# Substitutions in a minibinder against a bacterial GST N-terminal domain-containing protein

Target sequence: MAATLYSIPPSHPALAAKLMLRRVGLEHRVIELPPGLHAAVVRARGFERGTVPALVIDGRRVQGSRAISRHLDELFPGVLFPTEPGQRARVAEAEEWGEREFQPVPRRIFRWILARDPEARAELARESKLPFAGLQARTTAPIARKFATAVGASEEQVRRDIATLPEQLERVDACIADGTIGGEEPNAADFQIATTVHALMRFPQLRPLIEGRPAADLARRVVGEPREVPVRVPDEWVDGART

Starting binder: DDDDEIEKFIDKIEKEMDESDNKDYAQFLKFRAFLFRELVKELSKDGLLDDPNFRKKLFSDFYEDLRSISKYFK

In silico complex, binder last:
Amino acid sequence: MAATLYSIPPSHPALAAKLMLRRVGLEHRVIELPPGLHAAVVRARGFERGTVPALVIDGRRVQGSRAISRHLDELFPGVLFPTEPGQRARVAEAEEWGEREFQPVPRRIFRWILARDPEARAELARESKLPFAGLQARTTAPIARKFATAVGASEEQVRRDIATLPEQLERVDACIADGTIGGEEPNAADFQIATTVHALMRFPQLRPLIEGRPAADLARRVVGEPREVPVRVPDEWVDGART
Amino acid sequence: DDDDEIEKFIDKIEKEMDESDNKDYAQFLKFRAFLFRELVKELSKDGLLDDPNFRKKLFSDFYEDLRSISKYFK
């Protein structure tokens, strides 16, 4: 069975897909694409959208972390979803909330920062070892603005995302406490939610809001130790979310 | 030869870079050509660049993306 996953390095939903493929034991290849060029490759591969994760398995194209989890459940029943219908429904609901409401949060915050912060762009360019990092940071602002616009990462939205983050983390903690996620064997909702928590922990200013929670333990167990990125939002946005 | 087609496509981008009146747009094109070379290295591992239909679609979509971004330069 031949499986190829298209990914980009900062994509936590693509990371969720990688983890799910490993969890079901499916042999696969991962092609890491340059952010901003990935859409052209994904569409050239025959996908309807230019987004990742994008999976090709035995000639079939499956796109999006939730679509991939459902396809893998068809191939490997009972691994990513429990078989008991009530438990299955809770896992499916948590995964859907995670994909629709939670997953976009770190993406919006990151893209907003890159659209407004040339120092953050320059630092990320230097880490990638691209030539002329300072000049690249200046000339990539239009692209960063396009990417932020595409996901609705306005200042107003990002401020709301940060302000509501404690409430979303309480929901994650509640899902762990009631056993929907956080069990010995990770399910589809575990991968969806843990990769989002992990992505949030990469922001130095947001990490303290998460440390000490069951959500932080989940992210570390399912994904691993988050490596921080050198990005910032205005301090007052995070101070208002602290409780 | 697929290597020739890829290099000709990169040369097309670099020519537009050299002819551009807008220095920021020209530098943007320089970075996109560099990134395209890195992309080619990654895609070569999977053999996708041997497929002429994939190459045609890739080049067309890549160039269309460049044009869609040009409006964000003053």
């Amino acid at each position: 069975m031949a499986a190829t996953l298209y990914s980009i390095p900062p994509s936590h939903p693509a990371l969720a897909a990688k983890l799910m493929l490993r969890r079901v034991g499916l042999e696969h290849r991962v092609i890491e694409l340059p952010p901003g060029l990935h859409a052209a490759v994904v569409r050239a591969r025959g996908f309807e959208r230019g987004t990742v994760p994008a999976l090709v398995i035995d000639g079939r194209r499956v796109q999006g972390s939730r679509a991939i989890s459902r396809h893998l459940d068809e191939l490997f029943p009972g691994v990513l979803f429990p078989t008991e219908p009530g438990q299955r429904a809770r896992v499916a609901e948590a995964e859907e909330w995670g994909e629709r409401e939670f997953q976009p949060v770190p993406r919006r915050i990151f893209r907003w920062i890159l659209a407004r912060d040339p120092e953050a762009r320059a630092e990320l360019a230097r880490e990638s070892k691209l030539p002329f990092a300072g000049l690249q940071a200046r000339t990539t602002a239009p692209i960063a603005r396009k990417f932020a616009t595409a996901v609705g990462a306005s200042e107003e939205q990002v401020r709301r995302d940060i302000a509501t983050l404690p409430e979303q983390l309480e929901r994650v903690d509640a899902c762990i406490a009631d056993g929907t996620i956080g069990g010995e064997e990770p399910n589809a909702a575990d991968f969806q939610i843990a990769t989002t928590v992990h992505a949030l922990m990469r922001f130095p200013q947001l990490r303290p809001l998460i440390e000490g929670r069951p959500a932080a333990d989940l992210a570390r167990r399912v994904v691993g130790e988050p490596r921080e990125v050198p990005v910032r939002v205005p301090d007052e946005w995070v101070d208002g979310a602290r409780t | 030869d697929d290597d020739d087609e890829i290099e000709k496509f990169i040369d097309k981008i670099e020519k537009e870079m050299d002819e551009s009146d807008n220095k920021d747009y020209a530098q943007f094109l320089k970075f996109r050509a560099f990134l395209f070379r890195e992309l080619v290295k990654e895609l070569s591992k999977d053999g996708l660049l041997d497929d002429p239909n994939f190459r045609k679609k890739l080049f067309s979509d890549f160039y269309e993306d460049l044009r869609s971004i040009s409006k964000y330069f003053k």

All structures here are computed, so every effect on binding is a prediction rather than a measurement.

## L48R

The modeled complex suggests that L48R greatly loosens binding. In the template (the best design so far), the binder's loop residue Leu48 rests against target Arg45. The candidate has no reliable docking arrangement, perhaps because two positive charges now meet, and is dropped.

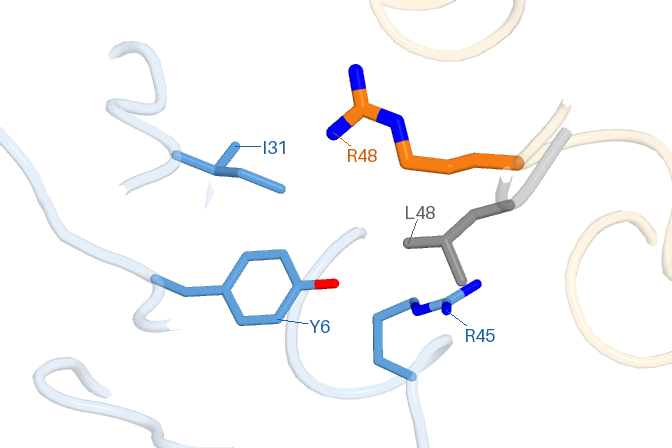
L48R near target Tyr6, Ile31 and Arg45, with the old side chain gray, the new one orange and target residues blue. Only one of the repeated predictions is pictured each time, with dashes for its possible hydrogen bonds; the discussion ignores those that don't recur across predictions.

## F28I, D46L and F73R

The prediction for F28I, D46L and F73R together is severely impaired binding. In the template, Phe28 and Phe73 cover target Ile143 and Pro142, while Asp46 pairs with target Arg29. The model cannot place this candidate with confidence, and no single substitution can be blamed. The template stays.

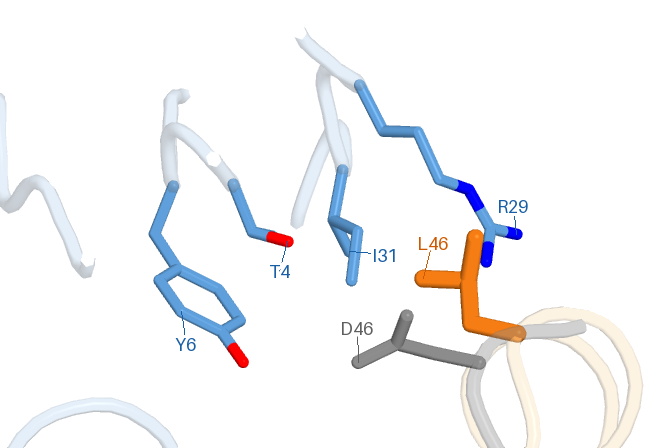
D46L, overlaid on the earlier pose, near target Arg29 and Ile31.

## L58H and D61E

If the binder acquires L58H and D61E, the complex is expected to be far less stable. The template's Leu58 lies on target Ala40 and Val41, and its Asp61 on Ala40. A polar histidine may suit that nonpolar patch poorly, but no dependable pose emerges and the two effects cannot be separated. Neither is kept.

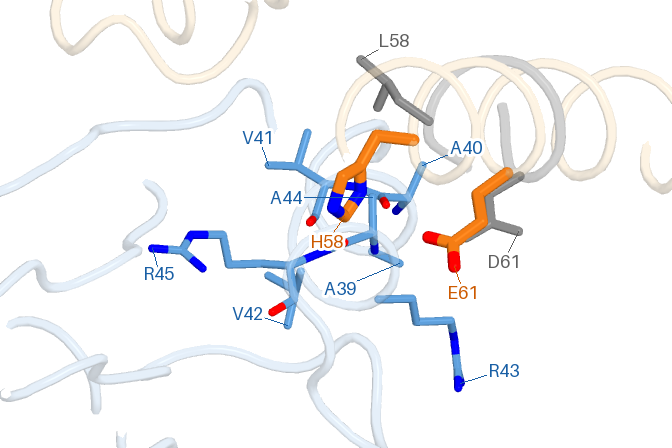
L58H and D61E, overlaid on the earlier pose, near target Ala40, Val41 and Ala44.

## E42D, L58P and Y72A

E42D, L58P and Y72A are predicted to make a much looser binder. Placement is again uncertain. Proline could disrupt the binder's third helix, alanine removes the ring lying on target Pro142 and Lys146, and aspartate shortens the side chain touching target Ile31. Any of these might contribute, and all are discarded.

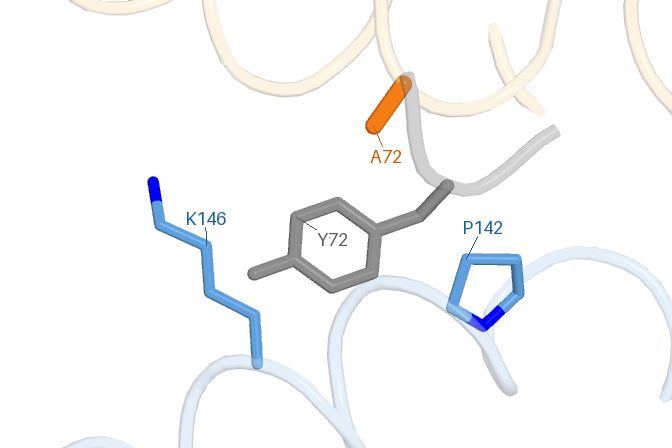
Y72A, overlaid on the earlier pose, near target Pro142 and Lys146.

## D46L

For the D46L candidate, predicted binding strength grows. Binder position 46 loses its salt bridge to target Arg29 but still touches Ile31, and binder Tyr72 gains a backbone hydrogen bond with target Arg145. An uncharged residue may sit better against nonpolar Ile31. The result also suggests that F28I, F73R or both caused the earlier triple's loss. D46L enters the template.

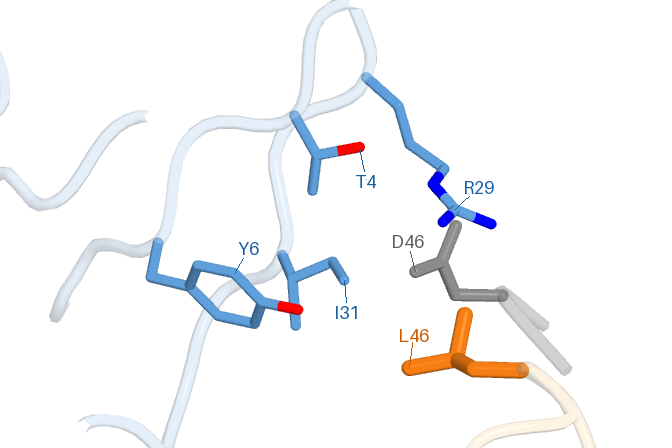
D46L near target Arg29 and Ile31.

## F73Y

After F73Y, the binder is expected to bind tighter. Phe73 touches target Pro142; tyrosine keeps that contact, adds Thr139 and Ile143, and hydrogen-bonds to the Thr139 backbone. The added hydroxyl plausibly anchors the ring, although binder Tyr72 loses its new hydrogen bond. F73Y is carried forward.

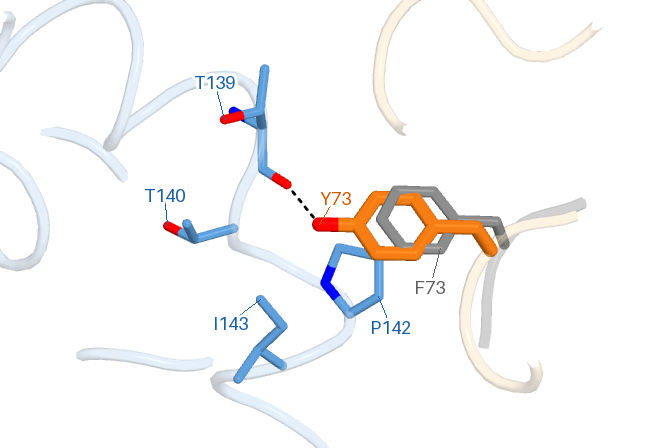
F73Y near target Thr139, Pro142 and Ile143.

## R32F, L39M and Y72L

The modeled complex suggests that R32F, L39M and Y72L together leave binding about the same. Phe32 retains arginine's contact with target Leu37 but forfeits its hydrogen bond to the Gly36 backbone. Met39 adds target Leu37 to its neighbors, and Leu72 adds Ile143. Gains and losses may cancel, and the template stays.

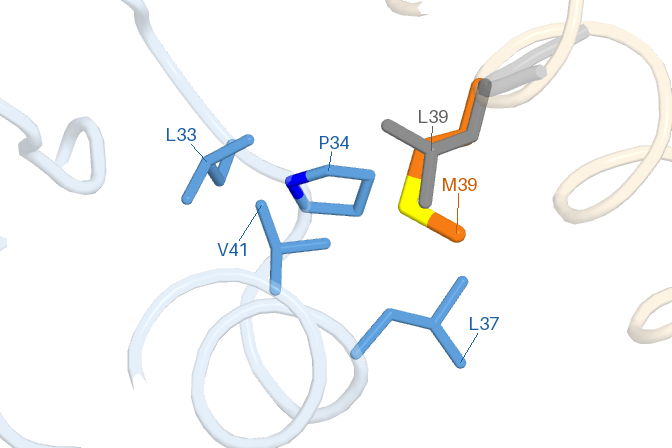
L39M near target Pro34, Leu37 and Val41.

## R32P

Model output for R32P shows sharply impaired binding. Proline loses both of arginine's partners, target Gly36 and Leu37, and nearby binder residues Gln27 and Phe31 also lose contacts. Since the candidate containing Phe32 tolerates losing the hydrogen bond, the likelier causes are lost packing and distortion of the binder's second helix. R32P is dropped.

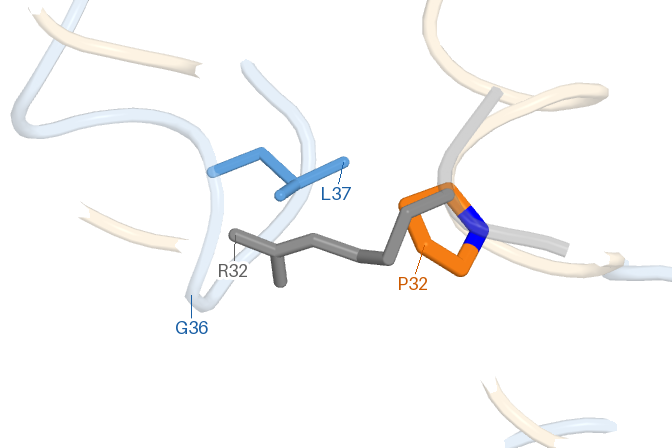
R32P near target Gly36 and Leu37.

## F31L and F34I

With F31L and F34I in the binder, the complex is predicted to be more stable. Leu31 keeps target Phe132 and Gln136 while trading Pro131 for Leu135, and Ile34 moves from Pro131 to Phe132. Smaller aliphatic side chains may fit this nonpolar surface better than two rings, even though binder Gln27 and Tyr73 lose some packing. Both are kept, with their separate effects unknown.

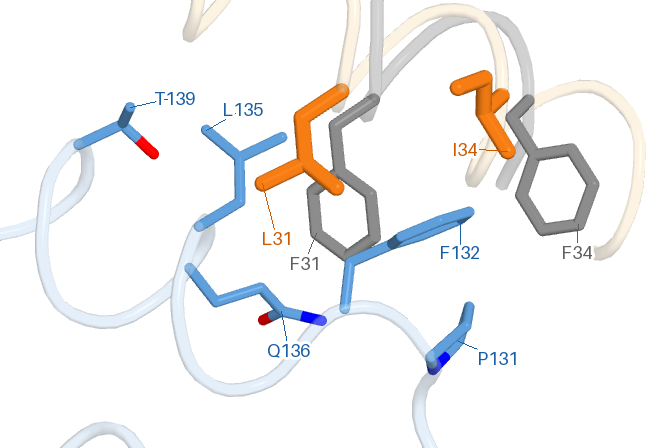
F31L and F34I near target Pro131, Phe132, Leu135 and Gln136.

## L46H

L46H likely makes the modeled binding neither tighter nor looser. Histidine preserves leucine's contact with target Ile31 and adds a hydrogen bond to Arg29. As with the original aspartate, a polar link to Arg29 brings no evident advantage. The template keeps Leu46.

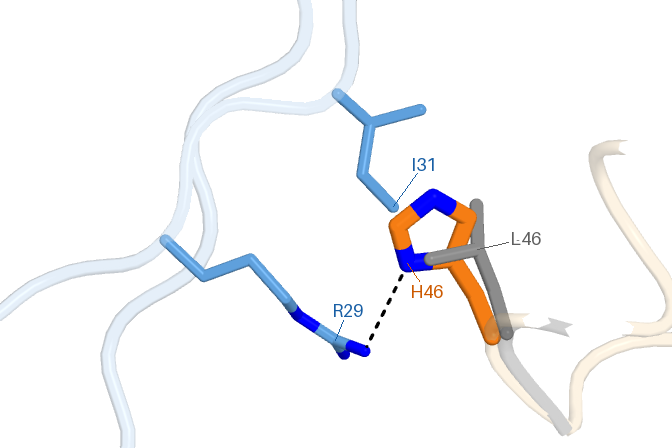
L46H near target Arg29 and Ile31.

## E38Q

For the E38Q candidate, predicted binding strength holds steady. Either side chain only grazes target Pro131, so its charge probably matters little. Binder Arg32 loses its hydrogen bond to target Gly36 with no apparent cost. The substitution is not kept.

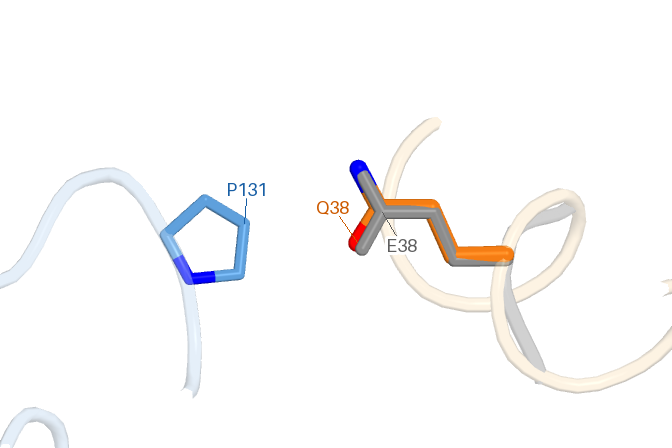
E38Q near target Pro131.

## L35M and D61F

After L35M and D61F, the binder is predicted to bind tighter. Met35 retains leucine's contacts with target Leu37 and Pro131 and also reaches Leu130. Where Asp61 touches only target Ala40, Phe61 spreads across Ala40, Arg43 and Ala44. Binder Glu64 also gains a salt bridge to Arg43, while binder Ile34 and Lys57 each give up a contact. Broader nonpolar coverage is a plausible explanation, though neither substitution is tested alone. Both enter the template.

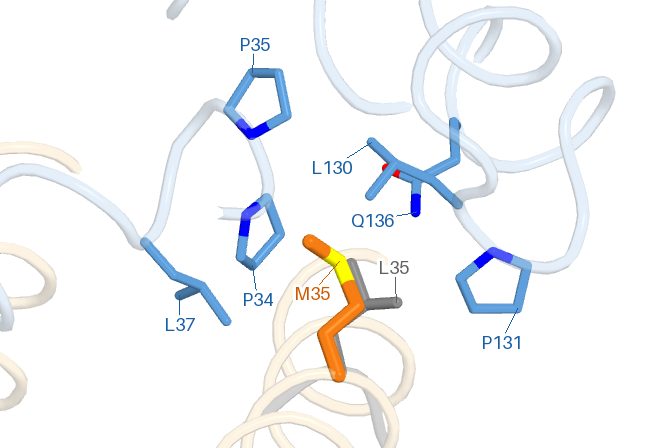
L35M near target Leu37, Leu130 and Pro131.

## E38Q and I69Y

The modeled complex suggests that E38Q with I69Y makes little difference to binding. Gln38 just brushes target Pro131, while Tyr69 extends beyond isoleucine's partner, target Ile143, to Lys146 and Phe147. However, binder Ser68 loses its hydrogen bond to Lys146, and binder Tyr72 leaves Pro142. The larger ring may gain contacts at its neighbors' expense. The template stays.

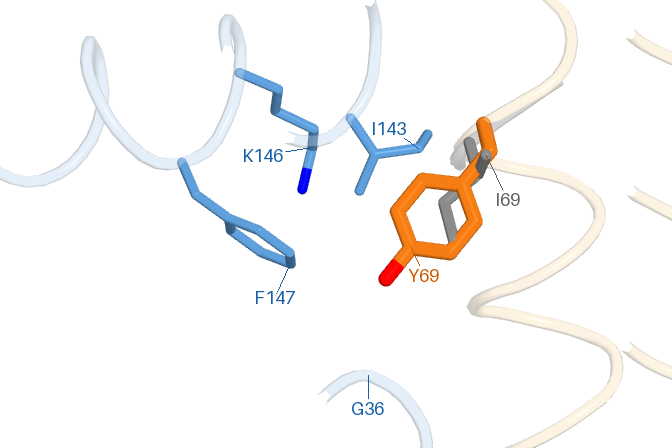
I69Y near target Ile143, Lys146 and Phe147.

## E42Q, L46H and Y72L

The prediction for E42Q, L46H and Y72L together is improved binding. The template's Glu42 has no consistent partner, whereas Gln42 hydrogen-bonds to the backbone of target Glu32. His46 stays on target Ile31 and adds a backbone hydrogen bond with Arg29. Leu72 keeps target Pro142 and Lys146 and gains Ile143.

L46H and Y72L each appear in earlier neutral candidates, which points toward Gln42, whose amide can donate a hydrogen bond as a carboxylate cannot. The gain may nevertheless require the combination. All three are carried forward.

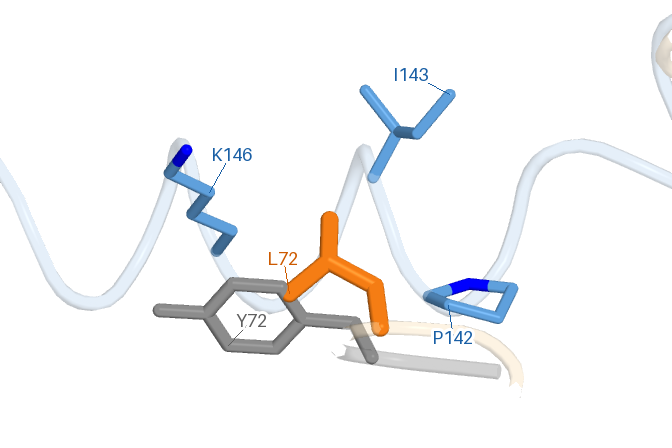
Y72L near target Pro142, Ile143 and Lys146.

## Q27I

If the binder acquires Q27I, the complex is expected to be about as stable as before. Ile27 keeps glutamine's contact with target Leu135 and adds Thr139, while binder Asp24 gains a salt bridge to target Arg138. The contacts do not explain why these additions bring no benefit. The template keeps Gln27.

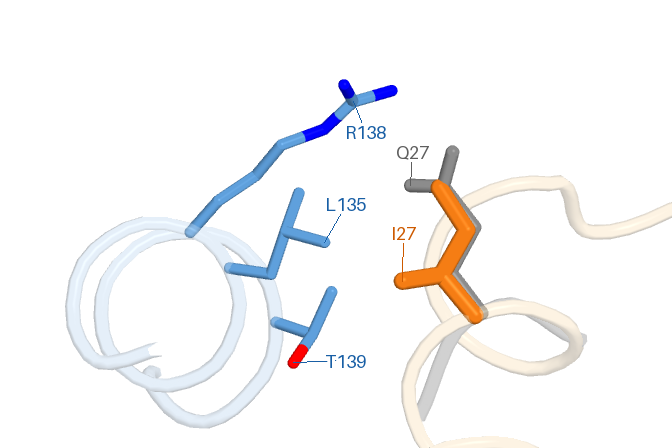
Q27I near target Leu135, Arg138 and Thr139.

## The final design

The best design carries F31L, F34I, L35M, E42Q, D46H, D61F, Y72L and F73Y. It is predicted to bind far better than the starting binder, with a confidently modeled interface.

Final sequence: DDDDEIEKFIDKIEKEMDESDNKDYAQFLKLRAIMFRELVKQLSKHGLLDDPNFRKKLFSFFYEDLRSISKLYK

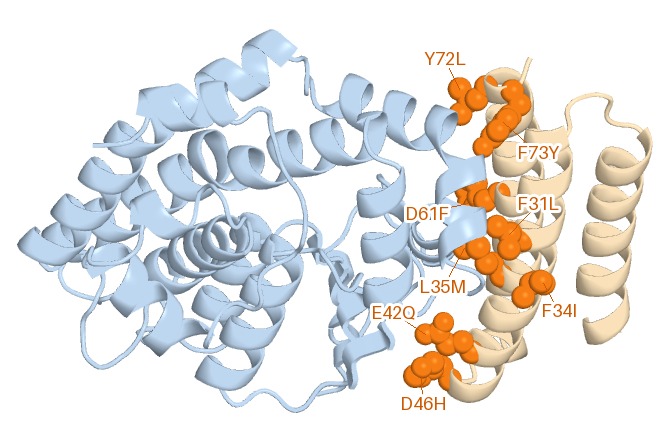
The whole final complex, with the target pale blue, the binder pale orange and side chains that differ from the start as orange spheres.

## What this target wants

The predictions favor a largely nonpolar face on the binder's second and third helices. Leu31, Ile34 and Met35 cover the target's Leu130 to Gln136 stretch. Leu39, Leu43, Phe54, Leu58 and Phe61 cover its Leu37 to Arg45 stretch, and Phe28, Leu72 and Tyr73 meet the helix bearing Pro142 and Ile143. Several of these preferences rest on grouped substitutions or unchanged residues.

Among polar contacts, the models favor neutral side chains that reach the target backbone: tyrosine at binder position 73 and, less certainly, glutamine at 42. Position 46 does better with leucine than aspartate, and histidine serves about as well as leucine. Extra bulk at 69 and changes at 27 or 38 show no predicted benefit.

The predictions argue against arginine at binder position 48 and proline at 32. More tentatively, they discourage histidine or proline at 58, and replacing the rings at 28 and 73 together.